Variants of an Antibody Fv Against an Entamoeba BRCT Domain-Containing Protein

The target is a BRCT domain-containing protein from Entamoeba, possibly one domain of it; the binder is an antibody Fv.

Target: MNSLSSKTINQQFFNGYIISLSGFSVQEKLIMKGMIEECGGMCTDDMNSSTITFLIAKALSSEKARCALRWGVPVLNFQWLFDCLKEGRVISINKYVLNTFSY
Starting design, heavy chain then light chain: VH: QVQLVQSGAEVKKPGSSVKVSCRASGGTSNNVITSWVRQAPGQGLEWMGGILRELPYTHYAQKFQGRVTITADASTSTAYMELSSLRSEDTAVYYCARIELDTDSEDYSDEDQKEYWGQGTLVTVSS VL: AIRMTQSPSSVSASVGDRVTITCRASQSLSNDLAWYQQKPGKAPKLLIYSASILASGVPSRFSGSGSGTDFTLTISSLQPEDFATYYCQQEYSEPLTFGPGTKVDIK

The two are predicted to dock like this:
């Protein structure tokens, strides 16, 4: 029995987090959405709500990214998600924020 | 420039398994996703699943959950897809696609979409 | 599952022509749609993702537009290497589904 596989699958550390993705291709979105949802989070395309916890974006030029910046929703690099899974917990967003002073 | 070379065509009997390999040359990214997509004769494309090599993390399409296993070996730059309990409906060309995700150095200065495809592997399932 | 249709199913065109292909989804995708090009015996090539974003290395004569249920791929001036079959793919929800394809042939 591999403890690493069980650890990742059984961790629900994204419970209560609502995360949107911007600028990723089909293959990228499939993998990232799987990561978020298997760890208990919600991955949504809907940016017309104030419920979004974070946006993960490949570029700041997208409409989703502009909306997030206007709303003060943190816009993060994809590496934050991968590092959370490596750690098995939600880690600090500080070094992953694409724009620390938005508007 | 990345090139993907897949293993050769295979003829299989129903009930058996097939393992297709996908070897990359030229890639240096730390974050690599390899996805597997198939195309039955005269049909469109069907996504099967993928792996983020670095964790690793695998995600399988619901249709294939329980029959497909996707793995990757960073030291040989090779990804694998194994499909078990083969049926005649599994006859298709199987493609690997490699996506290289750059680590953000200045957030949005490098927007190159680095997606590469293998040449395809025909798997024929017949009695 | 989200049903995808494409029109036309085929088109005959000459080099230099403007070609427009449409894709319709059975429900709103927002902008979660990709376009692929495939030549016979070759792997698919991603052209456009998120409805309108050009993939790396794709010539600017390709463009995508639309949102919701109706999407368009446009080739502004057809080149000899553009004769292929074009597929749209929804990326909104599993199972991921592709359109039936539009074949672009030389006239």
């Amino acid at each position: 029995m591999n403890s690493l596989s069980s650890k990742t699958i059984n961790q629900q550390f994204f419970n209560g987090y609502i995360i949107s993705l911007s600028g990723f291709s089909v293959q990228e979105k499939l993998i990232m959405k799987g990561m978020i949802e298997e760890c208990g989070g919600m991955c949504t395309d809907d940016m017309n709500s104030s419920t979004i916890t974070f946006l993960i974006a490949k570029a700041l030029s997208s409409e989703k990214a502009r909306c997030a910046l206007r709303w003060g929703v943190p816009v993060l690099n994809f590496q934050w998600l991968f590092d959370c899974l490596k750690e098995g917990r939600v880690i600090s967003i500080n070094k992953y924020v694409l724009n620390t002073f938005s508007y | 420039q990345v090139q993907l070379v897949q293993s050769g065509a295979e003829v299989k009997k129903p009930g058996s398994s097939v393992k297709v390999s996908c070897r990359a040359s030229g890639g240096t990214s730390n974050n690599v996703i390899t996805s597997w997509v198939r195309q039955a004769p005269g049909q469109g494309l069907e996504w099967m699943g993928g792996i983020l090599r670095e964790l690793p993390y695998t995600h399988y399409a619901q249709k294939f959950q329980g029959r497909v296993t996707i793995t990757a070996d960073a030291s040989t730059s090779t990804a694998y897809m194994e499909l078990s309990s083969l049926r005649s409906e599994d006859t298709a060309v199987y493609y690997c696609a490699r996506i290289e995700l750059d680590t953000d150095s200045e957030d949005y200065s490098d927007e190159d979409q680095k997606e590469y495809w293998g040449q395809g592997t025909l798997v024929t399932v017949s009695s | 599952a989200i049903r995808m249709t494409q029109s036309p199913s085929s088109v005959s065109a000459s080099v230099g022509d403007r070609v427009t292909i449409t894709c319709r989804a059975s429900q709103s995708l927002s902008n979660d749609l990709a376009w692929y090009q495939q030549k016979p015996g070759k792997a698919p090539k991603l052209l456009i993702y998120s409805a309108s974003i050009l993939a790396s290395g794709v010539p600017s004569r390709f463009s995508g537009s639309g949102s919701g249920t109706d999407f368009t791929l446009t080739i502004s001036s057809l080149q000899p290497e553009d004769f292929a079959t074009y597929y749209c793919q929804q990326e909104y929800s599993e199972p991921l589904t592709f359109g039936p394809g539009t074949k672009v042939d030389i006239k």

Residues are numbered sequentially along each chain. Every structure and every effect on binding here is computed from models, and none has been tested at the bench.

The site centers on two target helix stretches, Val26 to Glu38 and Phe78 to Lys86, with loops around them. It mixes a greasy surface (Leu30, Ile31, Met35, Phe78, Phe82) with charged residues, notably Lys29 and Glu38. In the starting model, the heavy chain covers most of the greasy surface, and heavy-chain Tyr57 reaches Gly34, Met35 and Glu38. The light chain sits over Val26, Lys29 and Leu30. Each variant below is built on the working design, the best so far.

1. Heavy-chain p.Ser35Gln is combined with light-chain p.Glu91Gln and p.Leu96Ile. Predicted affinity for the target after these edits: greatly reduced. The working design stays as it is. Ser35, in CDR-H1, rests on target Gln27; Glu91 and Leu96, in CDR-L3, meet Val26 and Lys29, and Leu30. The modelled complex has no reliable placement, so the new contacts cannot be read. Losing the negative charge of Glu91 beside Lys29 may contribute.

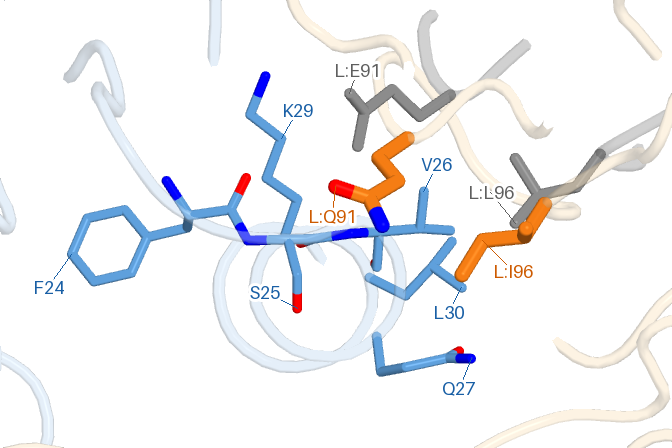
Light-chain p.Glu91Gln and p.Leu96Ile, laid onto the earlier pose, near target Val26, Lys29 and Leu30; old side chains are gray, new ones orange and target residues blue. Here and below, any dashes link polar atoms that lie close in one sampled model; some don't hold up in repeat predictions, and the text doesn't count them.

2. Heavy-chain p.Ser35His and p.Glu115Ser, and their predicted consequence for complex formation with the target: a large loss. Neither edit is kept. Ser35 lies against target Gln27, while Glu115, in CDR-H3, only grazes Ser25 and Gln27. The variant gives no dependable pose. Histidine is much bulkier than serine, so crowding at position 35 is a plausible cause, though the pairing leaves it unproven.

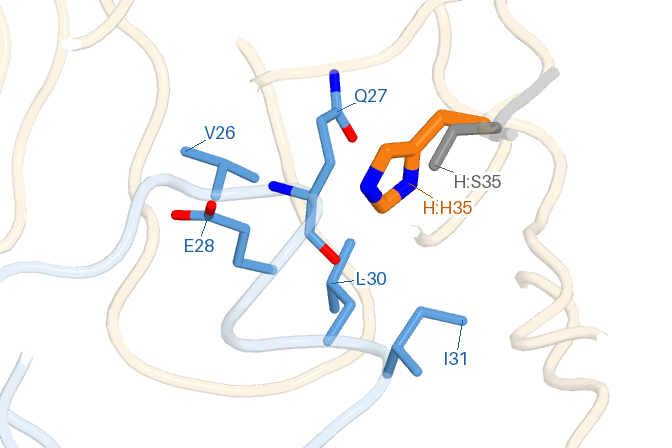
Heavy-chain p.Ser35His, laid onto the earlier pose, near target Gln27, Glu28 and Ile31.

3. Heavy-chain p.Asn31Ile is paired with heavy-chain p.Tyr57His. Binding after the two edits is predicted to be far weaker, and the working design is unchanged. Asn31, in CDR-H1, hydrogen-bonds to target Gln79 and lies against Phe78 and Phe82. Tyr57, in CDR-H2, touches Ile31, Gly34, Met35 and Glu38, and its side chain hydrogen-bonds to Glu38 and to the backbone of Gly34 and Met35. The model cannot place the variant with confidence. Isoleucine's side chain cannot replace the hydrogen bond to Gln79, and histidine may not restore tyrosine's full set of contacts.

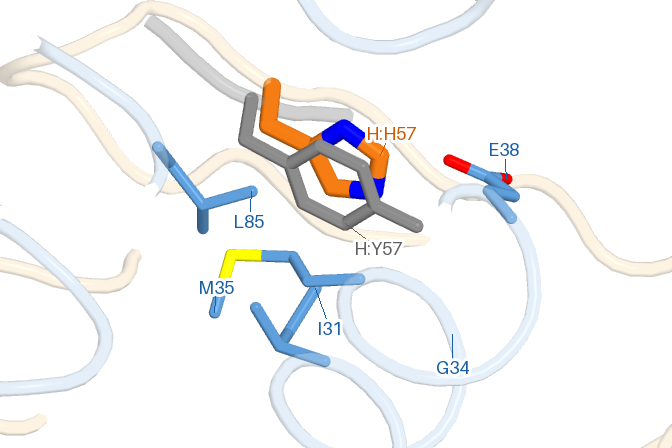
Heavy-chain p.Tyr57His near target Gly34, Met35 and Glu38.

4. Heavy-chain p.Asp107Ser and p.Gln113Arg both fall in CDR-H3. Against the target, this variant is predicted to perform far worse than the running best, which is retained. Asp107 has no lasting target contact, and Gln113 merely brushes Ser25, Glu28 and Lys58. No trustworthy pose emerges. Arginine adds positive charge near Lys58, but Glu28 is also close, so the contacts do not settle the cause.

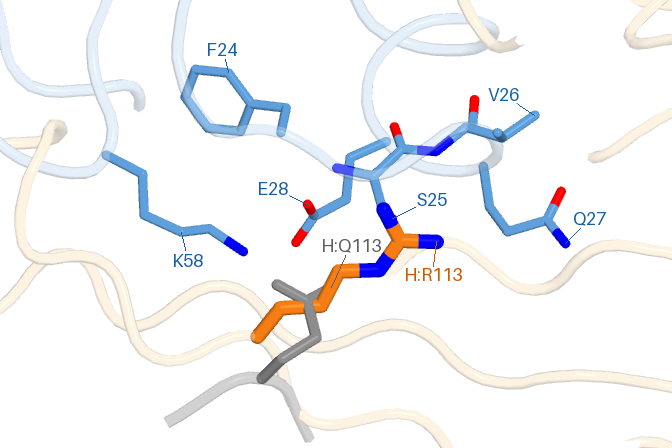
Heavy-chain p.Gln113Arg, laid onto the earlier pose, near target Ser25, Glu28 and Lys58.

5. Heavy-chain p.Ile33Leu, p.Ser35Gly and p.Ile51Val make three modest changes in size or shape. Predicted affinity for the target after them: greatly reduced. The working design stands. Ile33 lies against target Glu28 and Ile31, Ser35 against Gln27, and Ile51, in CDR-H2, lightly meets Ile31. The variant's placement is too uncertain to interpret, and the earlier contacts do not show why such small edits should cost so much.

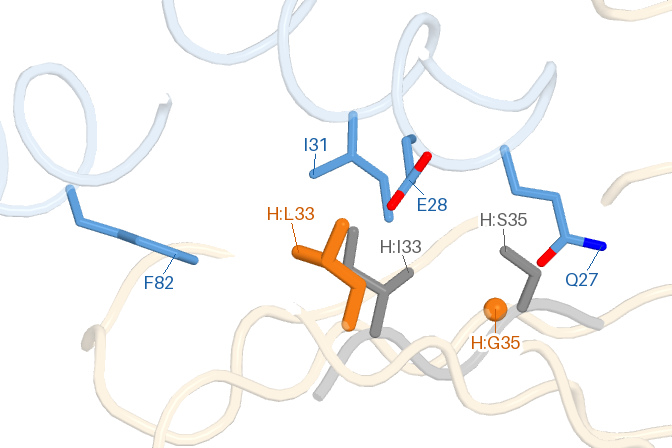
Heavy-chain p.Ile33Leu and p.Ser35Gly near target Gln27, Glu28 and Ile31.

6. Light-chain p.Asp32Tyr, p.Tyr49Ala and p.Glu94Phe, and their predicted consequence for complex formation with the target: a loss. They are not carried forward. Asp32, in CDR-L1, forms a salt bridge with target Lys29, though Asp45 is a nearby like charge; Tyr32 instead leans on Val26. Ala49 loses the framework tyrosine's contacts with Gly23, Phe24 and Ser25. Phe94 gains Leu30, Ile31 and Gly34, but the pose shifts and heavy-chain Asn31 lets go of Phe78, Gln79 and Phe82. The new aromatic contacts apparently do not repay these losses.

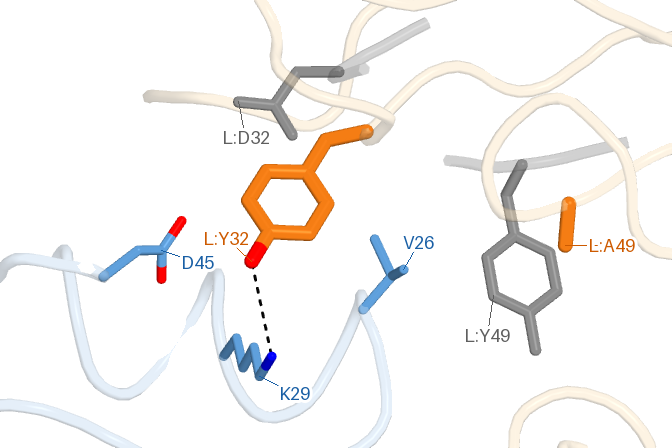
Light-chain p.Asp32Tyr and p.Tyr49Ala, with the old binder laid onto the new pose, near target Val26, Lys29 and Asp45.

7. Heavy-chain p.Tyr57Thr is combined with heavy-chain p.Tyr108Ser and p.Asp112Gly. Binding after these edits is predicted to be far weaker, and none is adopted. Tyr57 holds the Gly34, Met35 and Glu38 region; Tyr108, in CDR-H3, covers target Leu60 and Leu98; Asp112 has no steady contact. The model offers no secure pose. Both tyrosines give way to much smaller side chains, so lost contact area is a reasonable suspicion.

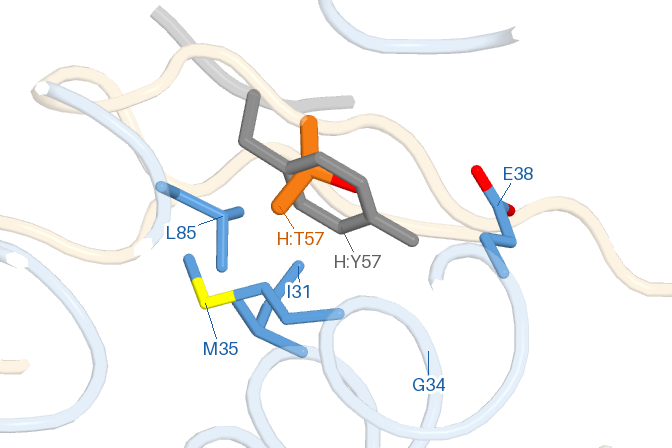
Heavy-chain p.Tyr57Thr, laid onto the earlier pose, near target Ile31, Met35 and Glu38.

8. Heavy-chain p.Ser105Ile is combined with light-chain p.Glu91Asp and p.Leu96Val. Against the target, this variant is predicted to perform better than the running best, and it becomes the working design. Asp91 gives up the hydrogen bond to the backbone of target Val26 but gains a salt bridge with Lys29. Val96 still covers Leu30, and Ile105, in CDR-H3, lightly meets Asn77 and Leu98. Light-chain Tyr49 loses Ser25. The new charge pairing may help, but the three edits are not separated.

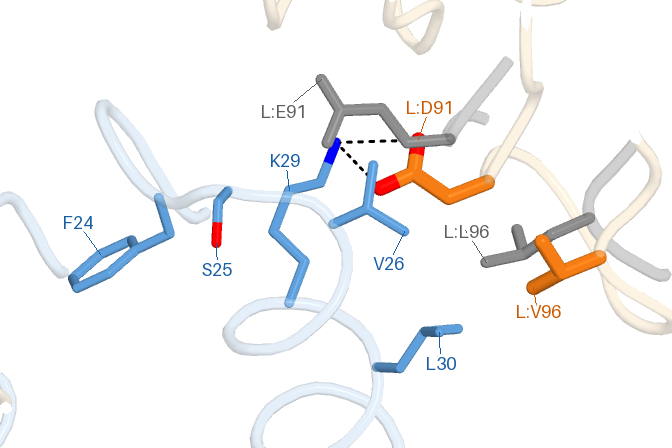
Light-chain p.Glu91Asp and p.Leu96Val near target Val26, Lys29 and Leu30.

9. Heavy-chain p.Tyr57Phe is paired with light-chain p.Glu94Ala. Predicted affinity for the target after both edits: greatly reduced. The working design remains. Phe57 still lies against target Ile31, Gly34, Met35 and Glu38, and adds Leu85, but every hydrogen bond made by Tyr57 is gone. Position 94 has no steady contact before or after. Light-chain Tyr36 also loses its hydrogen bond to Gln27. The missing hydroxyl of Tyr57 is the likeliest cause, though not an isolated one.

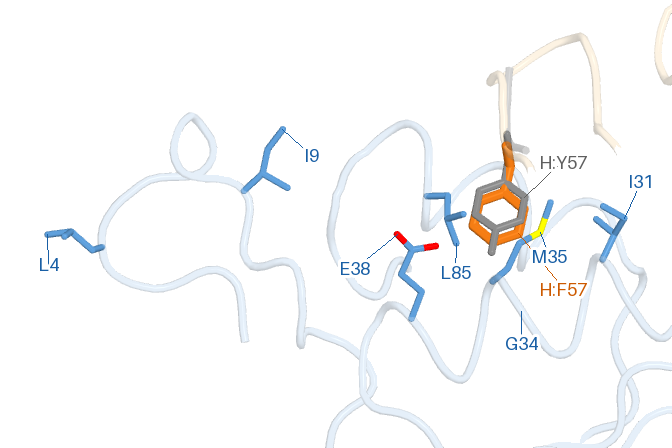
Heavy-chain p.Tyr57Phe near target Gly34, Met35 and Glu38.

10. Heavy-chain p.Ser35Asp, light-chain p.Asp32Glu and light-chain p.Asp91Gly, and their predicted consequence for complex formation with the target: a loss. They are set aside. Asp35 still touches target Gln27. Glu32 stays near Asp45 but loses the salt bridge with Lys29, and Gly91 loses its own salt bridge there, keeping only slight contact with Val26. Lys29 is thus left without either charge partner, a plausible reason for the drop.

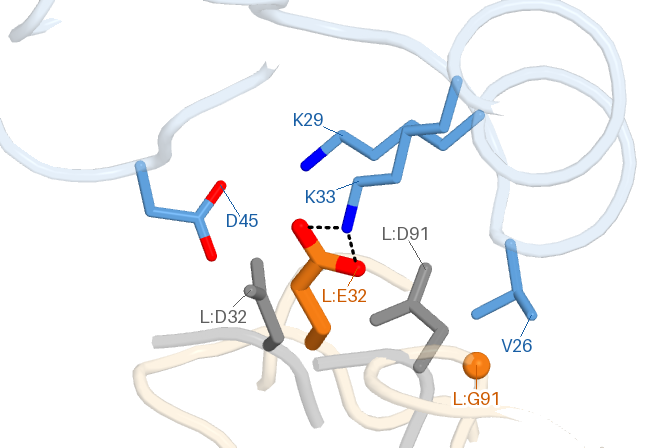
Light-chain p.Asp32Glu and p.Asp91Gly near target Val26, Lys29 and Asp45.

11. Heavy-chain p.Leu52Gly and p.Asp102Asn are joined by light-chain p.Val96Pro. Binding after these edits is predicted to be far weaker, and the working design is kept. Leu52, in CDR-H2, sits on target Met35 and Phe82; Asp102 skims Phe78; Val96 covers Leu30. The resulting pose cannot be trusted. Glycine removes a greasy side chain from a greasy patch, which may account for part of the loss.

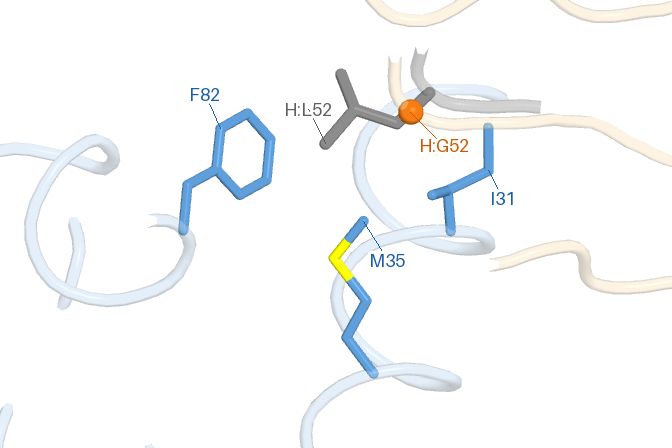
Heavy-chain p.Leu52Gly near target Ile31, Met35 and Phe82.

12. Heavy-chain p.Tyr57Glu and p.Asp102Glu are combined with light-chain p.Asp91Leu. Against the target, this variant is predicted to perform far worse than the running best, so the edits are dropped. Tyr57 hydrogen-bonds to target Glu38, and Asp91 pairs with Lys29. No well-defined complex is predicted. Glutamate at 57 would bring a negative charge towards Glu38, so repulsion is one candidate, alongside the charge lost at 91.

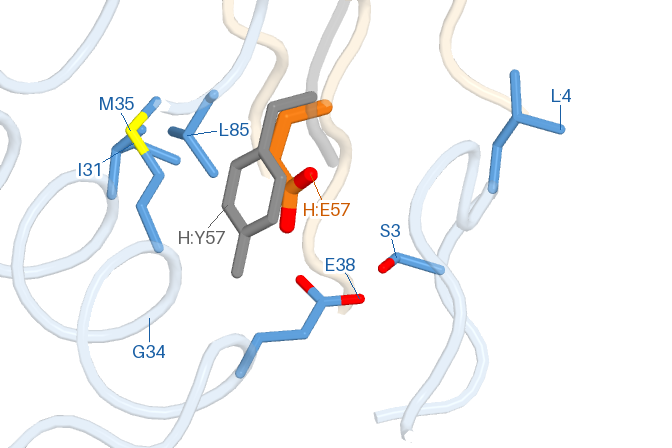
Heavy-chain p.Tyr57Glu near target Gly34, Met35 and Glu38.

13. Heavy-chain p.Tyr57Phe returns, now with light-chain p.Asp32Tyr. Predicted affinity for the target after the pair: greatly reduced. The working design holds. One edit removes the hydroxyl from a residue bonded to target Gly34, Met35 and Glu38; the other removes the negative charge that pairs with Lys29. The pose is unresolved, and either loss could contribute.

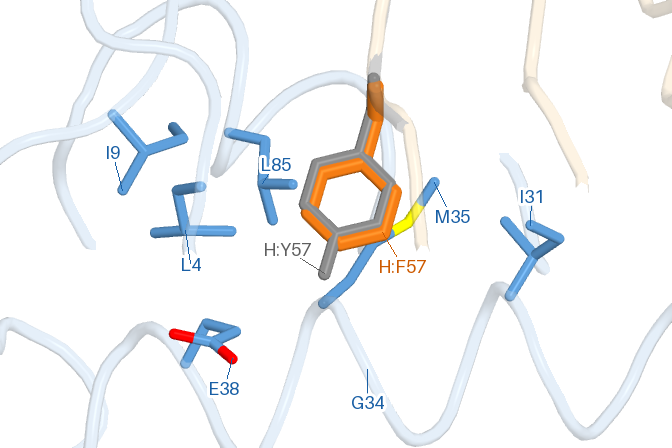
Heavy-chain p.Tyr57Phe near target Ile31, Met35 and Glu38.

14. Heavy-chain p.Glu54Trp and p.Tyr108Trp, and their predicted consequence for complex formation with the target: a loss. Neither is retained. Trp54, in CDR-H2, settles on target Phe82 and Lys86, which Glu54 only grazed. Trp108 spreads over Ala57, Lys58, Ala59, Leu60 and Leu98, where Tyr108 meets Lys58 alone. Contact grows at both positions, so the contacts do not explain the weaker prediction.

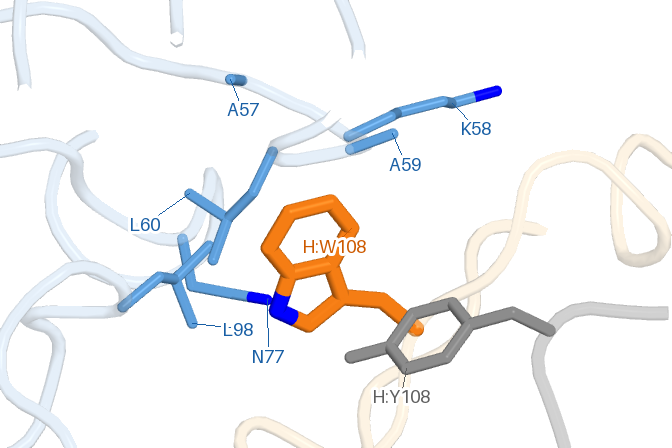
Heavy-chain p.Tyr108Trp, with the old binder laid onto the new pose, near target Lys58, Leu60 and Leu98.

15. Heavy-chain p.His59Tyr and p.Asp112Val are combined with light-chain p.Asp32Glu. Binding after these edits is predicted to be far weaker, and the working design is unaltered. Tyr59, in CDR-H2, gains firmer contact with target Leu30 and Gly34; Val112 touches nothing steadily; Glu32 pairs with both Lys29 and Lys64. Heavy-chain Gln113 gains a hydrogen bond to Ser25, while light-chain Tyr36 loses its bond to Gln27. That one loss hardly accounts for so large a drop.

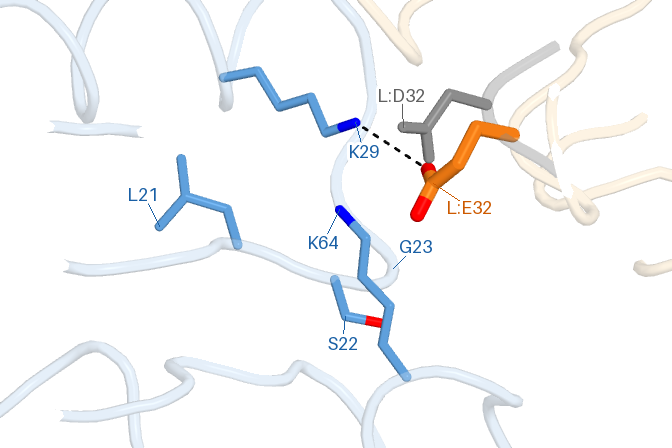
Light-chain p.Asp32Glu, with the old binder laid onto the new pose, near target Lys29 and Lys64.

16. Heavy-chain p.Leu52Ile is paired with light-chain p.Ser50Tyr. Against the target, this variant is predicted to perform worse than the running best, which stays in place. Ile52 keeps target Met35 and Phe82 and adds Ile31. Tyr50, in CDR-L2, trades a faint contact with Phe24 for one with Lys64. Heavy-chain Tyr108 even gains a hydrogen bond to the backbone of Ala57, while light-chain Asp32 loses its contact with Asp45. The contacts give no clear reason for the result.

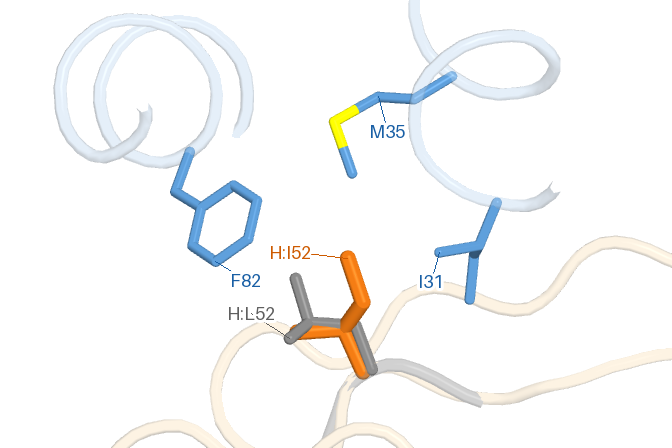
Heavy-chain p.Leu52Ile near target Ile31, Met35 and Phe82.

17. Heavy-chain p.Thr103Ser and p.Lys114Leu both lie in CDR-H3. Predicted affinity for the target after the two edits: improved. They enter the working design. Ser103 keeps target Phe78, adds Gln79, and forms a hydrogen bond to Asn77 through its own backbone. Position 114 has no steady contact before or after. Nearby, Glu106 reaches Leu98, Asp107 hydrogen-bonds to the backbone of Leu60, and Tyr108 and Lys58 bond backbone to backbone. Serine's smaller size may let the loop sit closer, but Leu114 could also play a part.

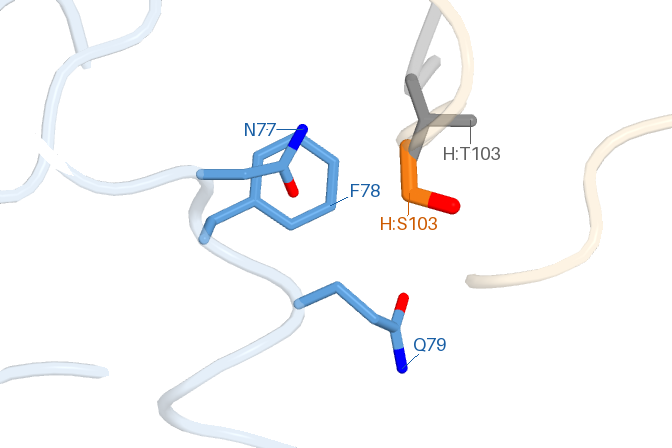
Heavy-chain p.Thr103Ser near target Asn77, Phe78 and Gln79.

18. Heavy-chain p.Leu55Thr, p.His59Asn and p.Leu101Asn, and their predicted consequence for complex formation with the target: a large loss. The working design is left as it was. Leu55, in CDR-H2, covers target Met35, Leu85 and Lys86; His59 contacts and hydrogen-bonds to Asn2; Leu101, in CDR-H3, lies on Glu28, Phe78 and Phe82. The model finds no convincing pose. Two greasy side chains become polar over a largely greasy surface, which probably hurts.

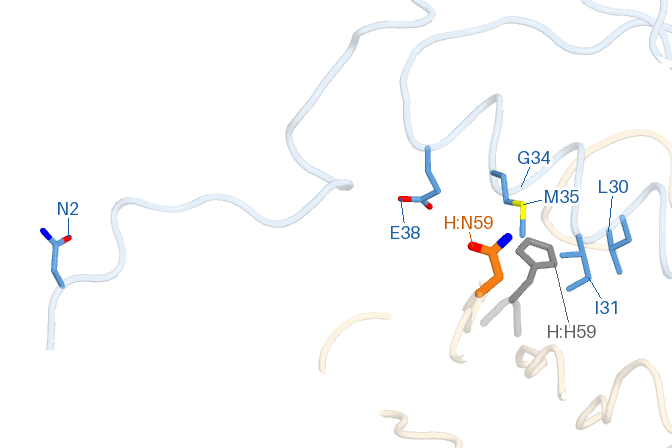
Heavy-chain p.His59Asn near target Asn2, Leu30 and Gly34.

The best design overall is the one reached with variant 17. It carries heavy-chain p.Thr103Ser, p.Ser105Ile and p.Lys114Leu and light-chain p.Glu91Asp and p.Leu96Val, and its predicted binding is far stronger than that of the starting design.

Final design: VH: QVQLVQSGAEVKKPGSSVKVSCRASGGTSNNVITSWVRQAPGQGLEWMGGILRELPYTHYAQKFQGRVTITADASTSTAYMELSSLRSEDTAVYYCARIELDSDIEDYSDEDQLEYWGQGTLVTVSS VL: AIRMTQSPSSVSASVGDRVTITCRASQSLSNDLAWYQQKPGKAPKLLIYSASILASGVPSRFSGSGSGTDFTLTISSLQPEDFATYYCQQDYSEPVTFGPGTKVDIK

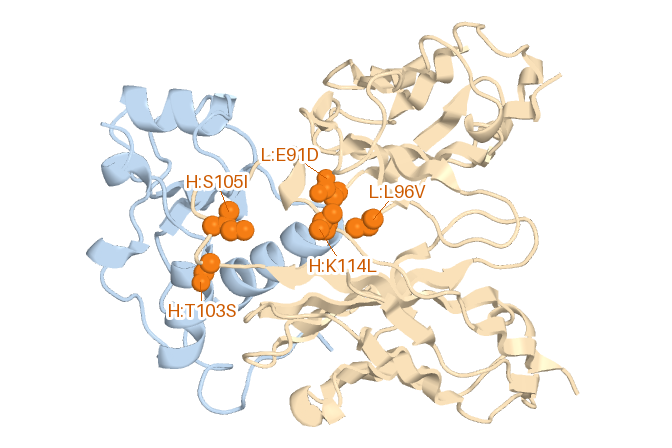
The whole final complex, with the target pale blue, the binder pale orange and the side chains that differ from the start shown as orange spheres.

What this target wants from a binder, as far as the predictions go, begins with heavy-chain Tyr57. It combines an aromatic ring with hydrogen bonds to target Glu38 and the backbone of Gly34 and Met35. Histidine, threonine, phenylalanine and glutamate all coincide with large predicted losses there, always alongside other edits.

The predictions also favor greasy heavy-chain side chains at 52, 55 and 101 over Met35, Phe78, Phe82 and Leu85. Glycine, threonine and asparagine, respectively, appear in losing combinations there, and even isoleucine at 52 does. Serine is the safest choice at heavy-chain 35, because glutamine, histidine, glycine and aspartate all accompany losses. Asparagine at 31 suits Gln79 and Phe82.

On the light chain, a negative charge facing Lys29 looks valuable. Aspartate at 91 belongs to an improving set, while glutamine, glycine and leucine appear in losing ones. Aspartate is also favored at 32, where tyrosine and glutamate both accompany losses, even when glutamate keeps the salt bridge. At 96, valine over Leu30 is part of a gain, whereas isoleucine and proline are not.

In CDR-H3, serine at 103 comes with backbone bonding to Asn77 and a better prediction, shared with leucine at 114. Added bulk is no guarantee: tryptophan at heavy-chain 54 and 108 brings more contact but a weaker prediction. The advice is to keep Tyr57, the greasy heavy-chain cluster and the acids facing Lys29, and to test edits singly, since most of these effects remain entangled.